Q: What is the target?

A: It is a DUF4404 family protein from Chloroflexota, possibly just one domain of it. The binding site is mostly helical and mixes hydrophobic, polar and charged residues.

Q: The target sequence is: MNTPEFQTLLEQLRHELESADSIDDKGRELLQALDADIHALLERSEQASLSSTLSRLDAAIVHFEVEHPRLTAALSQLFASLSNAGI
The starting design, an 87-residue minibinder, is: MSEEERRREEERHRRIRRRMADLRARLRREAKRRGIPAVFIPNYEDGSYEIGMILLPGVSPEEAEELERLREEANRELAAAVAAEEQ

Predicted complex (target, then binder):
Amino acid sequence: MNTPEFQTLLEQLRHELESADSIDDKGRELLQALDADIHALLERSEQASLSSTLSRLDAAIVHFEVEHPRLTAALSQLFASLSNAGI
Amino acid sequence: MSEEERRREEERHRRIRRRMADLRARLRREAKRRGIPAVFIPNYEDGSYEIGMILLPGVSPEEAEELERLREEANRELAAAVAAEEQ
């Protein structure tokens, strides 16, 4: 079961997205796909995969780590939370 | 602090993040070459820089020690790069 802690991390991620000066088209696509993956995990969808979601999170961290350090920090915290929860 | 000084400081931190990204990519390639499932995450809270590690399921204690040694070596290189930028 996903906890209020996990929902707090998602809210932090959303806030960092809204605060970012600019995000390129590839970054936006990555985050949109990630958002869909995470919502599917929370709904226990058969289409959701923790392995796929963690892979997408890692790709997002790689994409944002130089120019968007606060967004990257939020993504890293989310990665750790998902990895520990074993969703 | 003048706007130009702030901009130069931001550029310095951006260069450090680029070096960290390169070191993280090297660690990622090495873990893949060894068949050890791990993810290396950037940490830069409180103004310091460190590469963290999250081990995925199936990693033995010996494999974890191997990667920890590589991570420590990368973090020494990162610390040297940080020191060089603070001249």
How do they meet?

A: The binder's first helix lies against target Glu65, Val66, Glu67 and Pro69, while its two strands reach target Ile61, Pro69, Thr72, Phe79 and Ala80. All structures and outcomes here are computed predictions, with no laboratory measurement behind them.

Q: The first candidate mutates the binder with Arg24Phe. What happens?

A: Arg24, in the first helix, forms a salt bridge with target Glu65. The mutation is predicted to weaken binding greatly. Phenylalanine rests against Glu65 but cannot pair with its charge, and new salt bridges from binder Arg18 and Arg28 apparently do not compensate.

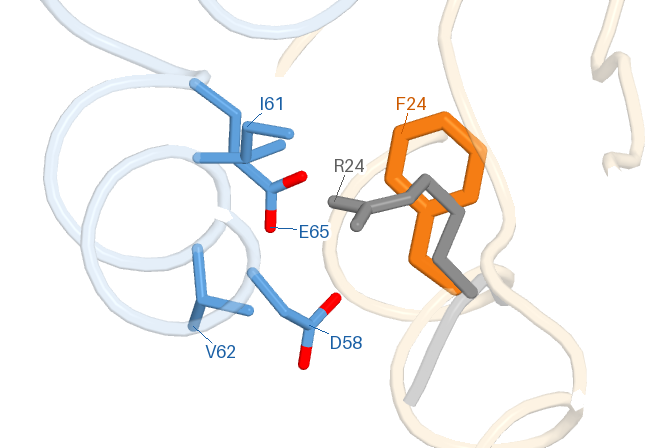
Arg24Phe near target Asp58, Ile61, Val62 and Glu65, with the old side chain gray, the new one orange and target residues blue. In every panel, a dashed line is a polar contact in that particular model; a bond that most other predictions lack is treated as absent in the text.

Q: What about Arg28Gln, further along that helix?

A: Arg28 only grazes target Asp58 and Val62. This candidate is a better predicted binder and becomes the current lead. Gln28 makes no lasting contact with the target, so the contacts leave the gain unexplained.

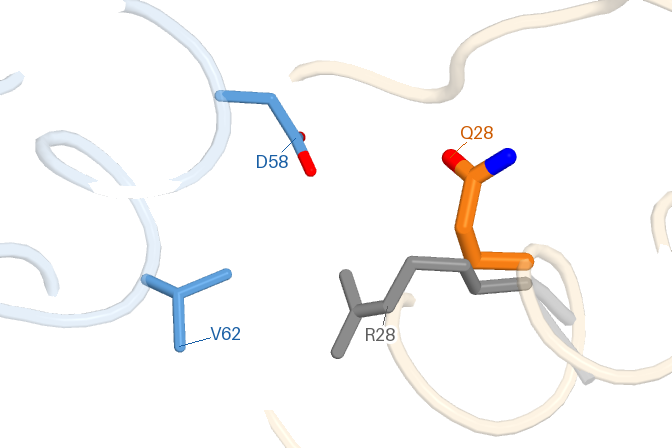
Arg28Gln with target Asp58 and Val62.

Q: And Tyr44Met, in the first strand?

A: Tyr44 hydrogen-bonds to the backbone of target Glu65 and packs against Pro69, Thr72 and Ala73. Predicted binding is about unchanged, so the lead stays. Methionine still covers Pro69 and Thr72, suggesting that the ring and its hydrogen bond are dispensable.

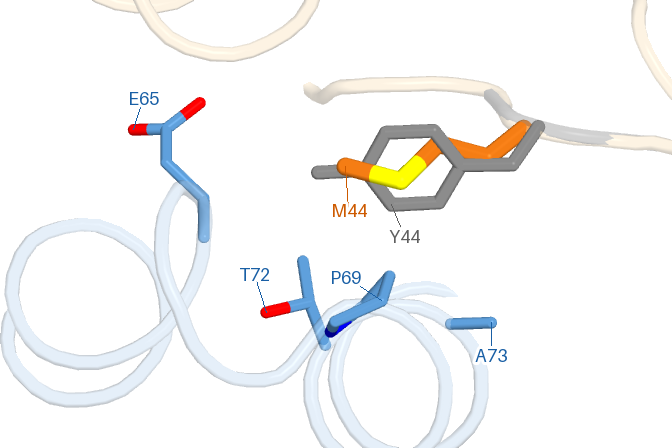
Tyr44Met beside target Glu65, Pro69, Thr72 and Ala73.

Q: How do Arg18His, Arg24Ala and Val39Thr fare together?

A: In the lead's helix, Arg18 brushes target Val66, and Arg24 bridges to both Asp58 and Glu65. Val39, in the first strand, touches target Phe79. The candidate is expected to be a much weaker binder, and no reliable complex emerges. Losing Arg24's charge is a plausible cause, but the mutations cannot be separated.

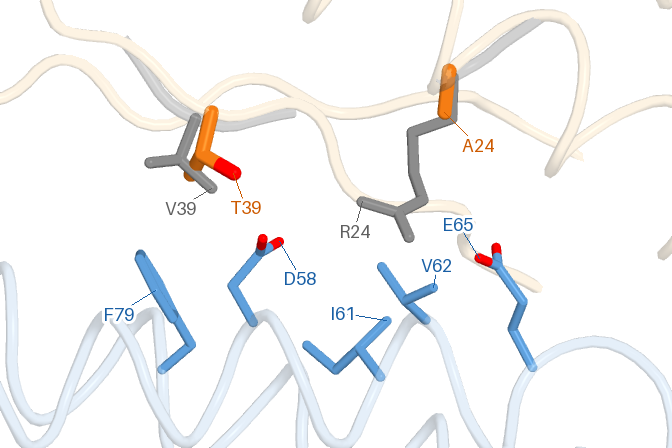
Arg24Ala and Val39Thr, overlaid on the earlier pose, with target Asp58, Ile61, Val62, Glu65 and Phe79.

Q: What comes of Gln28Lys, Tyr44Met and Leu56Phe?

A: Gln28 has no stable partner, Tyr44 sits on the target's Pro69 patch, and Leu56, in a loop, skims target Ser83. The combination is predicted to strengthen binding, and the current lead now carries all three. Lys28 forms a salt bridge with target Asp58, Met44 keeps Pro69 and Thr72, and Phe56 reaches target Leu54, Ser83 and Ile87. Binder Ile41 also settles onto target Phe79 and Ala80. Since Tyr44Met alone was neutral, the new charge pair, the larger hydrophobic group or both probably help.

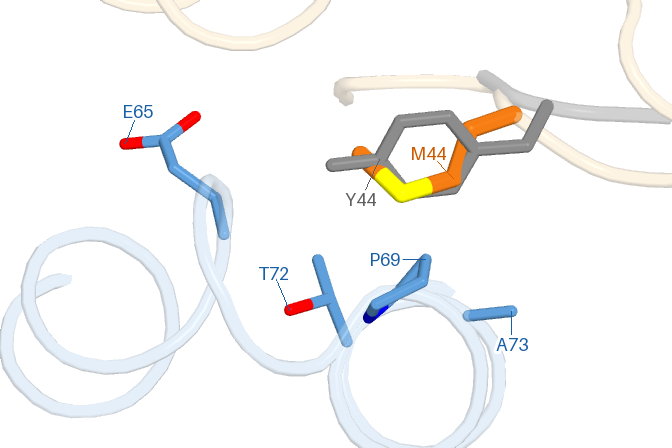
Tyr44Met with target Glu65, Pro69, Thr72 and Ala73.

Q: Suppose that lead takes Ile41Ser, Glu45Gln and Phe56Ser?

A: In the first strand, Ile41 lies on target Phe79 and Ala80, and Glu45 hydrogen-bonds to target Gln77. Phe56 covers target Leu54, Ser83 and Ile87. The result is a far poorer predicted binder. Neither serine holds a contact, and Gln45 hardly reaches Gln77. Lost hydrophobic packing is the likely cost, though no single mutation can be blamed.

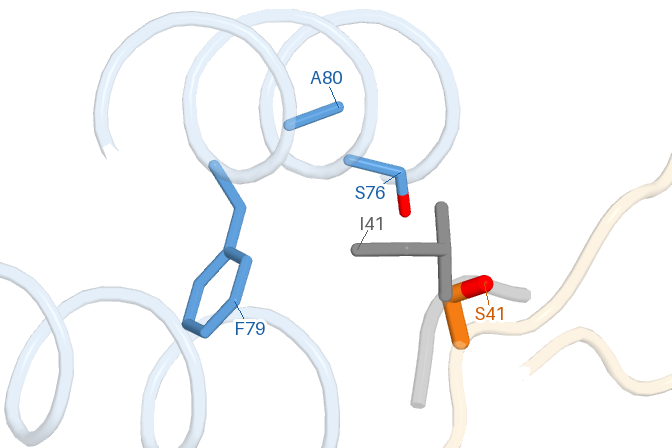
Ile41Ser near target Ser76, Phe79 and Ala80.

Q: What does Pro57Gln do?

A: This loop proline rests on target Ile87. Replacing it is predicted to weaken binding. Glutamine makes only glancing contact there, and binder Arg24 loses its bridge to target Asp58. Proline's rigid ring may both supply packing and hold the loop in shape.

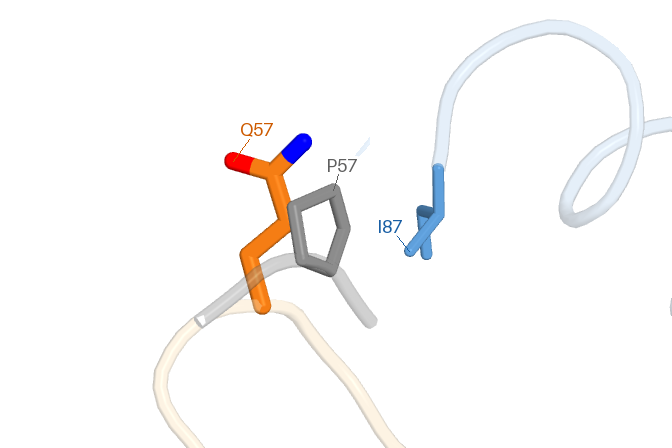
Pro57Gln beside target Ile87.

Q: How about Ala21Lys, Ile41Asn and Met44Leu?

A: Ala21, in the helix, sits against target Glu65, Ile41 against Phe79 and Ala80, and Met44 against Pro69 and Thr72. This candidate is expected to be a weaker binder. Lys21 adds a hydrogen bond to the backbone of target Val62, and Leu44 extends to Ala73, but Asn41 merely brushes Ser76. The lost hydrophobic contact may outweigh the additions, though that effect is not isolated.

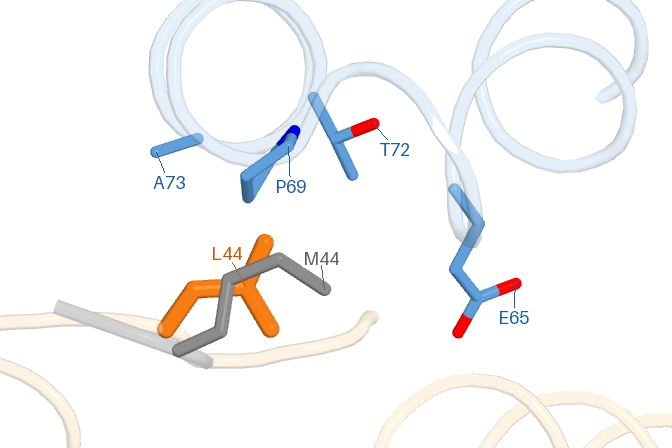
Met44Leu with target Glu65, Pro69, Thr72 and Ala73.

Q: What happens with Arg17Glu?

A: From the helix, Arg17 hydrogen-bonds to the backbone of target Val66 and packs against Val66 and Pro69. The candidate is a much poorer predicted binder, with no dependable placement on the target. A negative charge is probably repelled by the target's nearby Glu65 and Glu67.

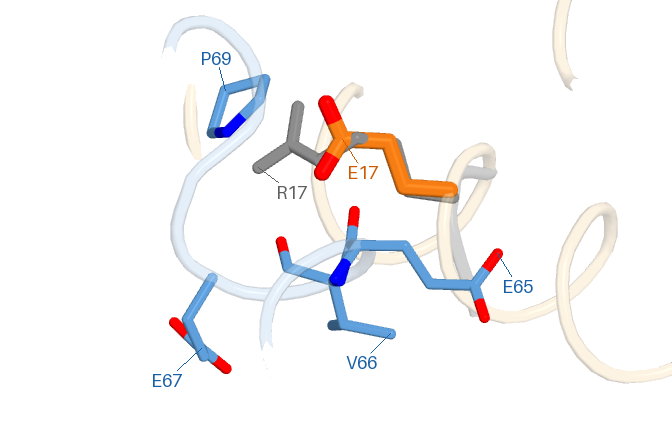
Arg17Glu, overlaid on the earlier pose, with target Glu65, Val66, Glu67 and Pro69.

Q: And Pro42Thr?

A: Pro42, in the first strand, presses on target Ile61. Threonine is predicted to weaken binding sharply, and the complex becomes uncertain. Proline's nonpolar ring likely suits Ile61, and its fixed backbone may position the neighboring residues.

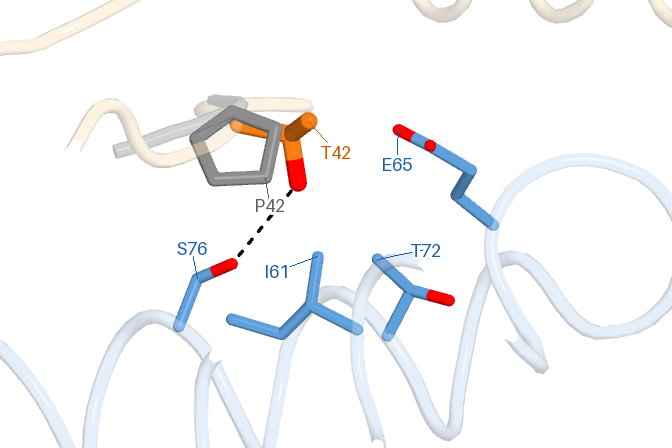
Pro42Thr among target Ile61, Glu65, Thr72 and Ser76.

Q: Where do Arg18Trp, Ile41Gln and Phe56Leu leave things?

A: In the current lead, Arg18 touches target Val66, Ile41 meets Phe79 and Ala80, and Phe56 meets Leu54, Ser83 and Ile87. The trio yields a far poorer predicted binder. Trp18 stays on Val66, and Gln41 hydrogen-bonds to target Ser76, but Leu56 loses touch with the target. Taken together, the new hydrogen bonding seems a poor trade for hydrophobic packing.

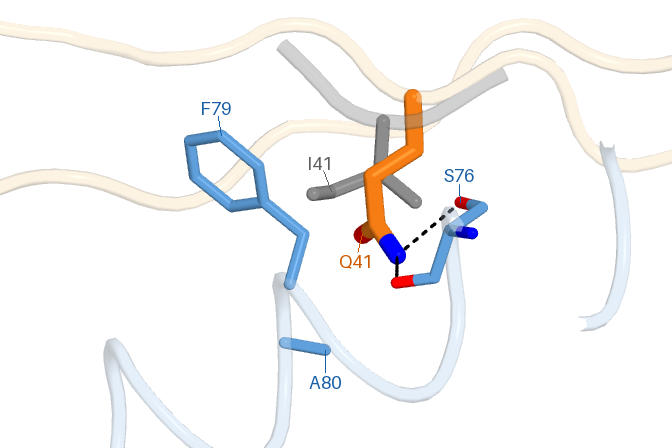
Ile41Gln with target Ser76, Phe79 and Ala80.

Q: What about Ile41Leu alone?

A: Ile41 spans target Phe79 and Ala80. The leucine version is expected to be a weaker binder. It keeps Phe79 but loses Ala80, and the binder's Arg24 and Glu45 let go of target Asp58 and Gln77, respectively. As the two side chains are isomers, shape seems to matter, and isoleucine's branching near the backbone also suits a strand.

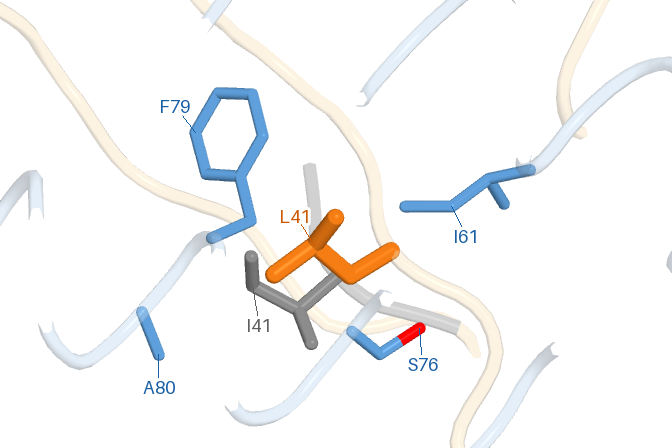
Ile41Leu near target Ile61, Ser76, Phe79 and Ala80.

Q: How does a candidate with Ala21Arg, Ile41Thr and Phe56Ile do?

A: Ala21 adjoins target Glu65, while Ile41 and Phe56 cover the target's patches around Phe79 and Leu54. These mutations are predicted to weaken binding greatly. Arg21 lies along target Glu65 and Val66 without forming a salt bridge, and neither Thr41 nor Ile56 stays in contact. Losing both patches probably matters, although the individual effects are unknown.

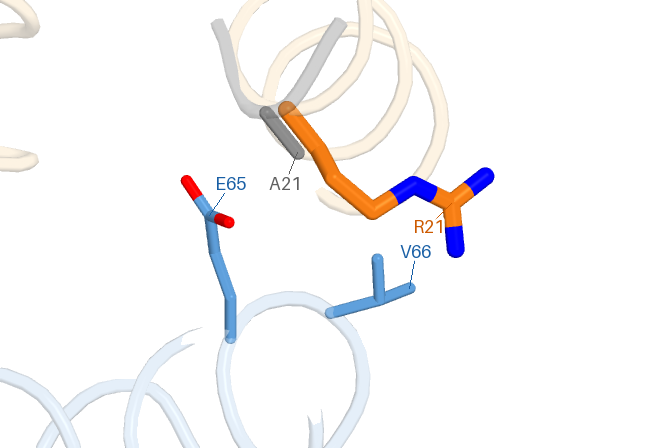
Ala21Arg beside target Glu65 and Val66.

Q: What is the effect of Met44Gln?

A: Met44 packs against target Pro69 and Thr72. Predicted binding stays about level, and the lead keeps methionine. Glutamine retains only Pro69. With tyrosine, methionine and glutamine performing similarly, this position appears tolerant.

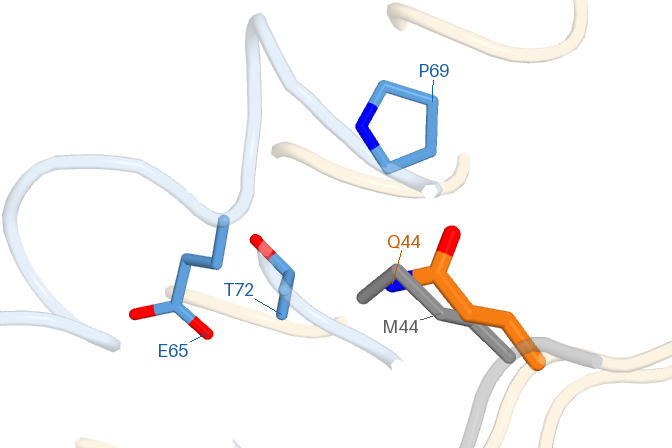
Met44Gln with target Glu65, Pro69 and Thr72.

Q: And Arg24Gly?

A: Arg24 pairs with target Asp58 and Glu65. With glycine, the design is expected to be a much weaker binder. Both salt bridges vanish, and glycine may loosen the helix too. Since bulky phenylalanine also fared badly, the positive charge is probably what counts.

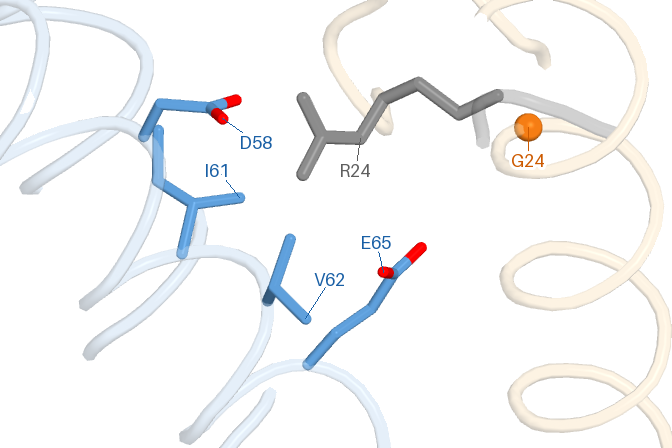
Arg24Gly facing target Asp58, Ile61, Val62 and Glu65.

Q: What does Arg17Ile do?

A: Arg17 touches target Val66 and Pro69 and hydrogen-bonds to the Val66 backbone. The mutation is predicted to strengthen binding, making this the current lead. Ile17 packs on Pro69, and the binder shifts. Its Arg14 leaves target Val66 and Glu67, while Arg24, Lys28 and Val39 gain packing on target Ile61, Asp58 and Leu54, respectively. A nonpolar side chain may suit Pro69 and allow a snugger fit elsewhere. Glutamate's earlier result therefore probably reflects its negative charge more than the loss of arginine.

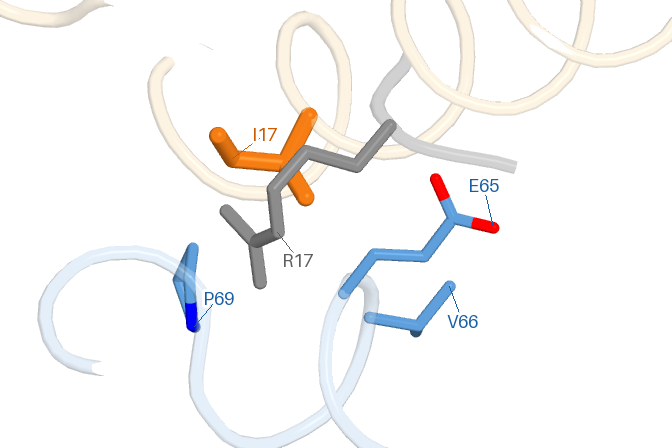
Arg17Ile near target Glu65, Val66 and Pro69.

Q: How does Phe56Ser affect this lead?

A: Phe56 now rests on target Ser51 and Leu54. Serine makes a far poorer predicted binder, with no trustworthy pose. This isolates position 56 and suggests that a small polar group cannot replace the ring's hydrophobic cover.

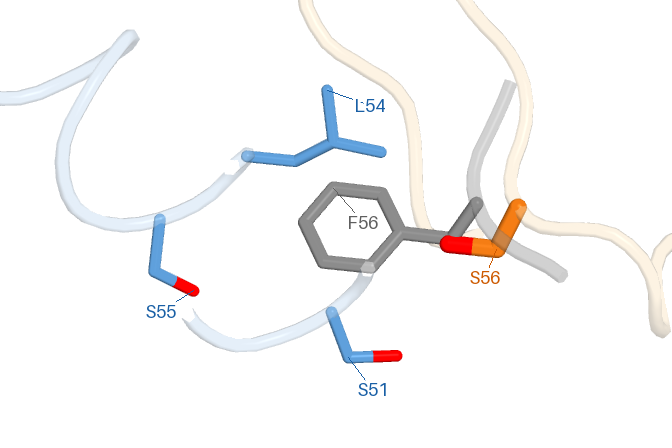
Phe56Ser, overlaid on the earlier pose, with target Ser51, Leu54 and Ser55.

Q: What about Lys28Tyr, Ile54Met and Phe56His?

A: Lys28 bridges to target Asp58. Binder Ile54, in the second strand, packs against target Leu54, Phe79 and Ala80, and Phe56 against Ser51 and Leu54. The set is predicted to weaken binding severely, and the binder's placement is uncertain. Removing a charge pair, reshaping a hydrophobic contact and making the ring more polar could each contribute.

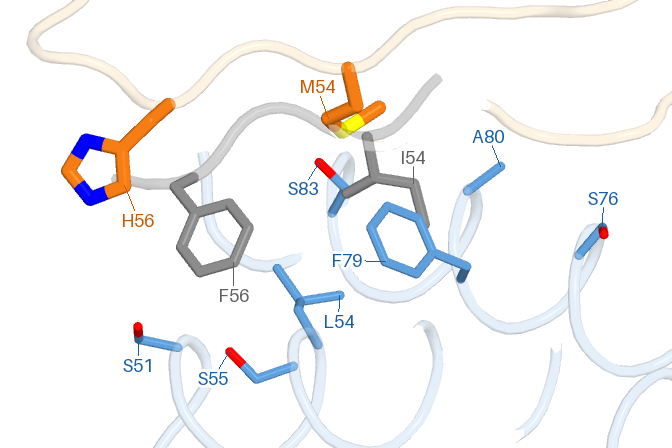
Ile54Met and Phe56His with target Ser51, Leu54, Ser55, Ser76, Phe79, Ala80 and Ser83.

Q: Which design comes out best overall?

A: It is the lead carrying Arg17Ile, Arg28Lys, Tyr44Met and Leu56Phe relative to the start. It is a far better predicted binder than the starting design, with a confidently modelled interface.

Its sequence is: MSEEERRREEERHRRIIRRMADLRARLKREAKRRGIPAVFIPNMEDGSYEIGMILFPGVSPEEAEELERLREEANRELAAAVAAEEQ

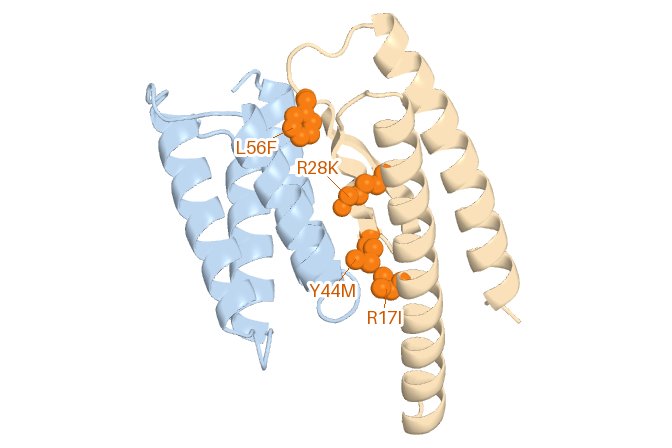
The final complex, with the target pale blue, the binder pale orange and side chains that differ from the start as orange spheres.

Q: What does this target want from a binder?

A: The predictions favor positive charge facing its acidic residues, with well-fitted hydrophobic packing alongside. Binder Arg24 pairs with target Asp58 and Glu65, and Lys28 also pairs with Asp58, though its benefit is never isolated.

For packing, they favor binder Ile17 on target Pro69, Ile41 and Pro42 around Ile61, Phe56 on Leu54, and Pro57, which ends up on Leu50. Binder Val39 and Ile54 complete the cover over target Leu54, Leu57, Phe79 and Ala80, but neither is varied alone. Position 44 accepts varied side chains.

The predictions argue against an acid at binder position 17, losing the charge at 24, swapping the prolines at 42 and 57 for polar residues, or shrinking Phe56. At position 41, even leucine falls short of isoleucine.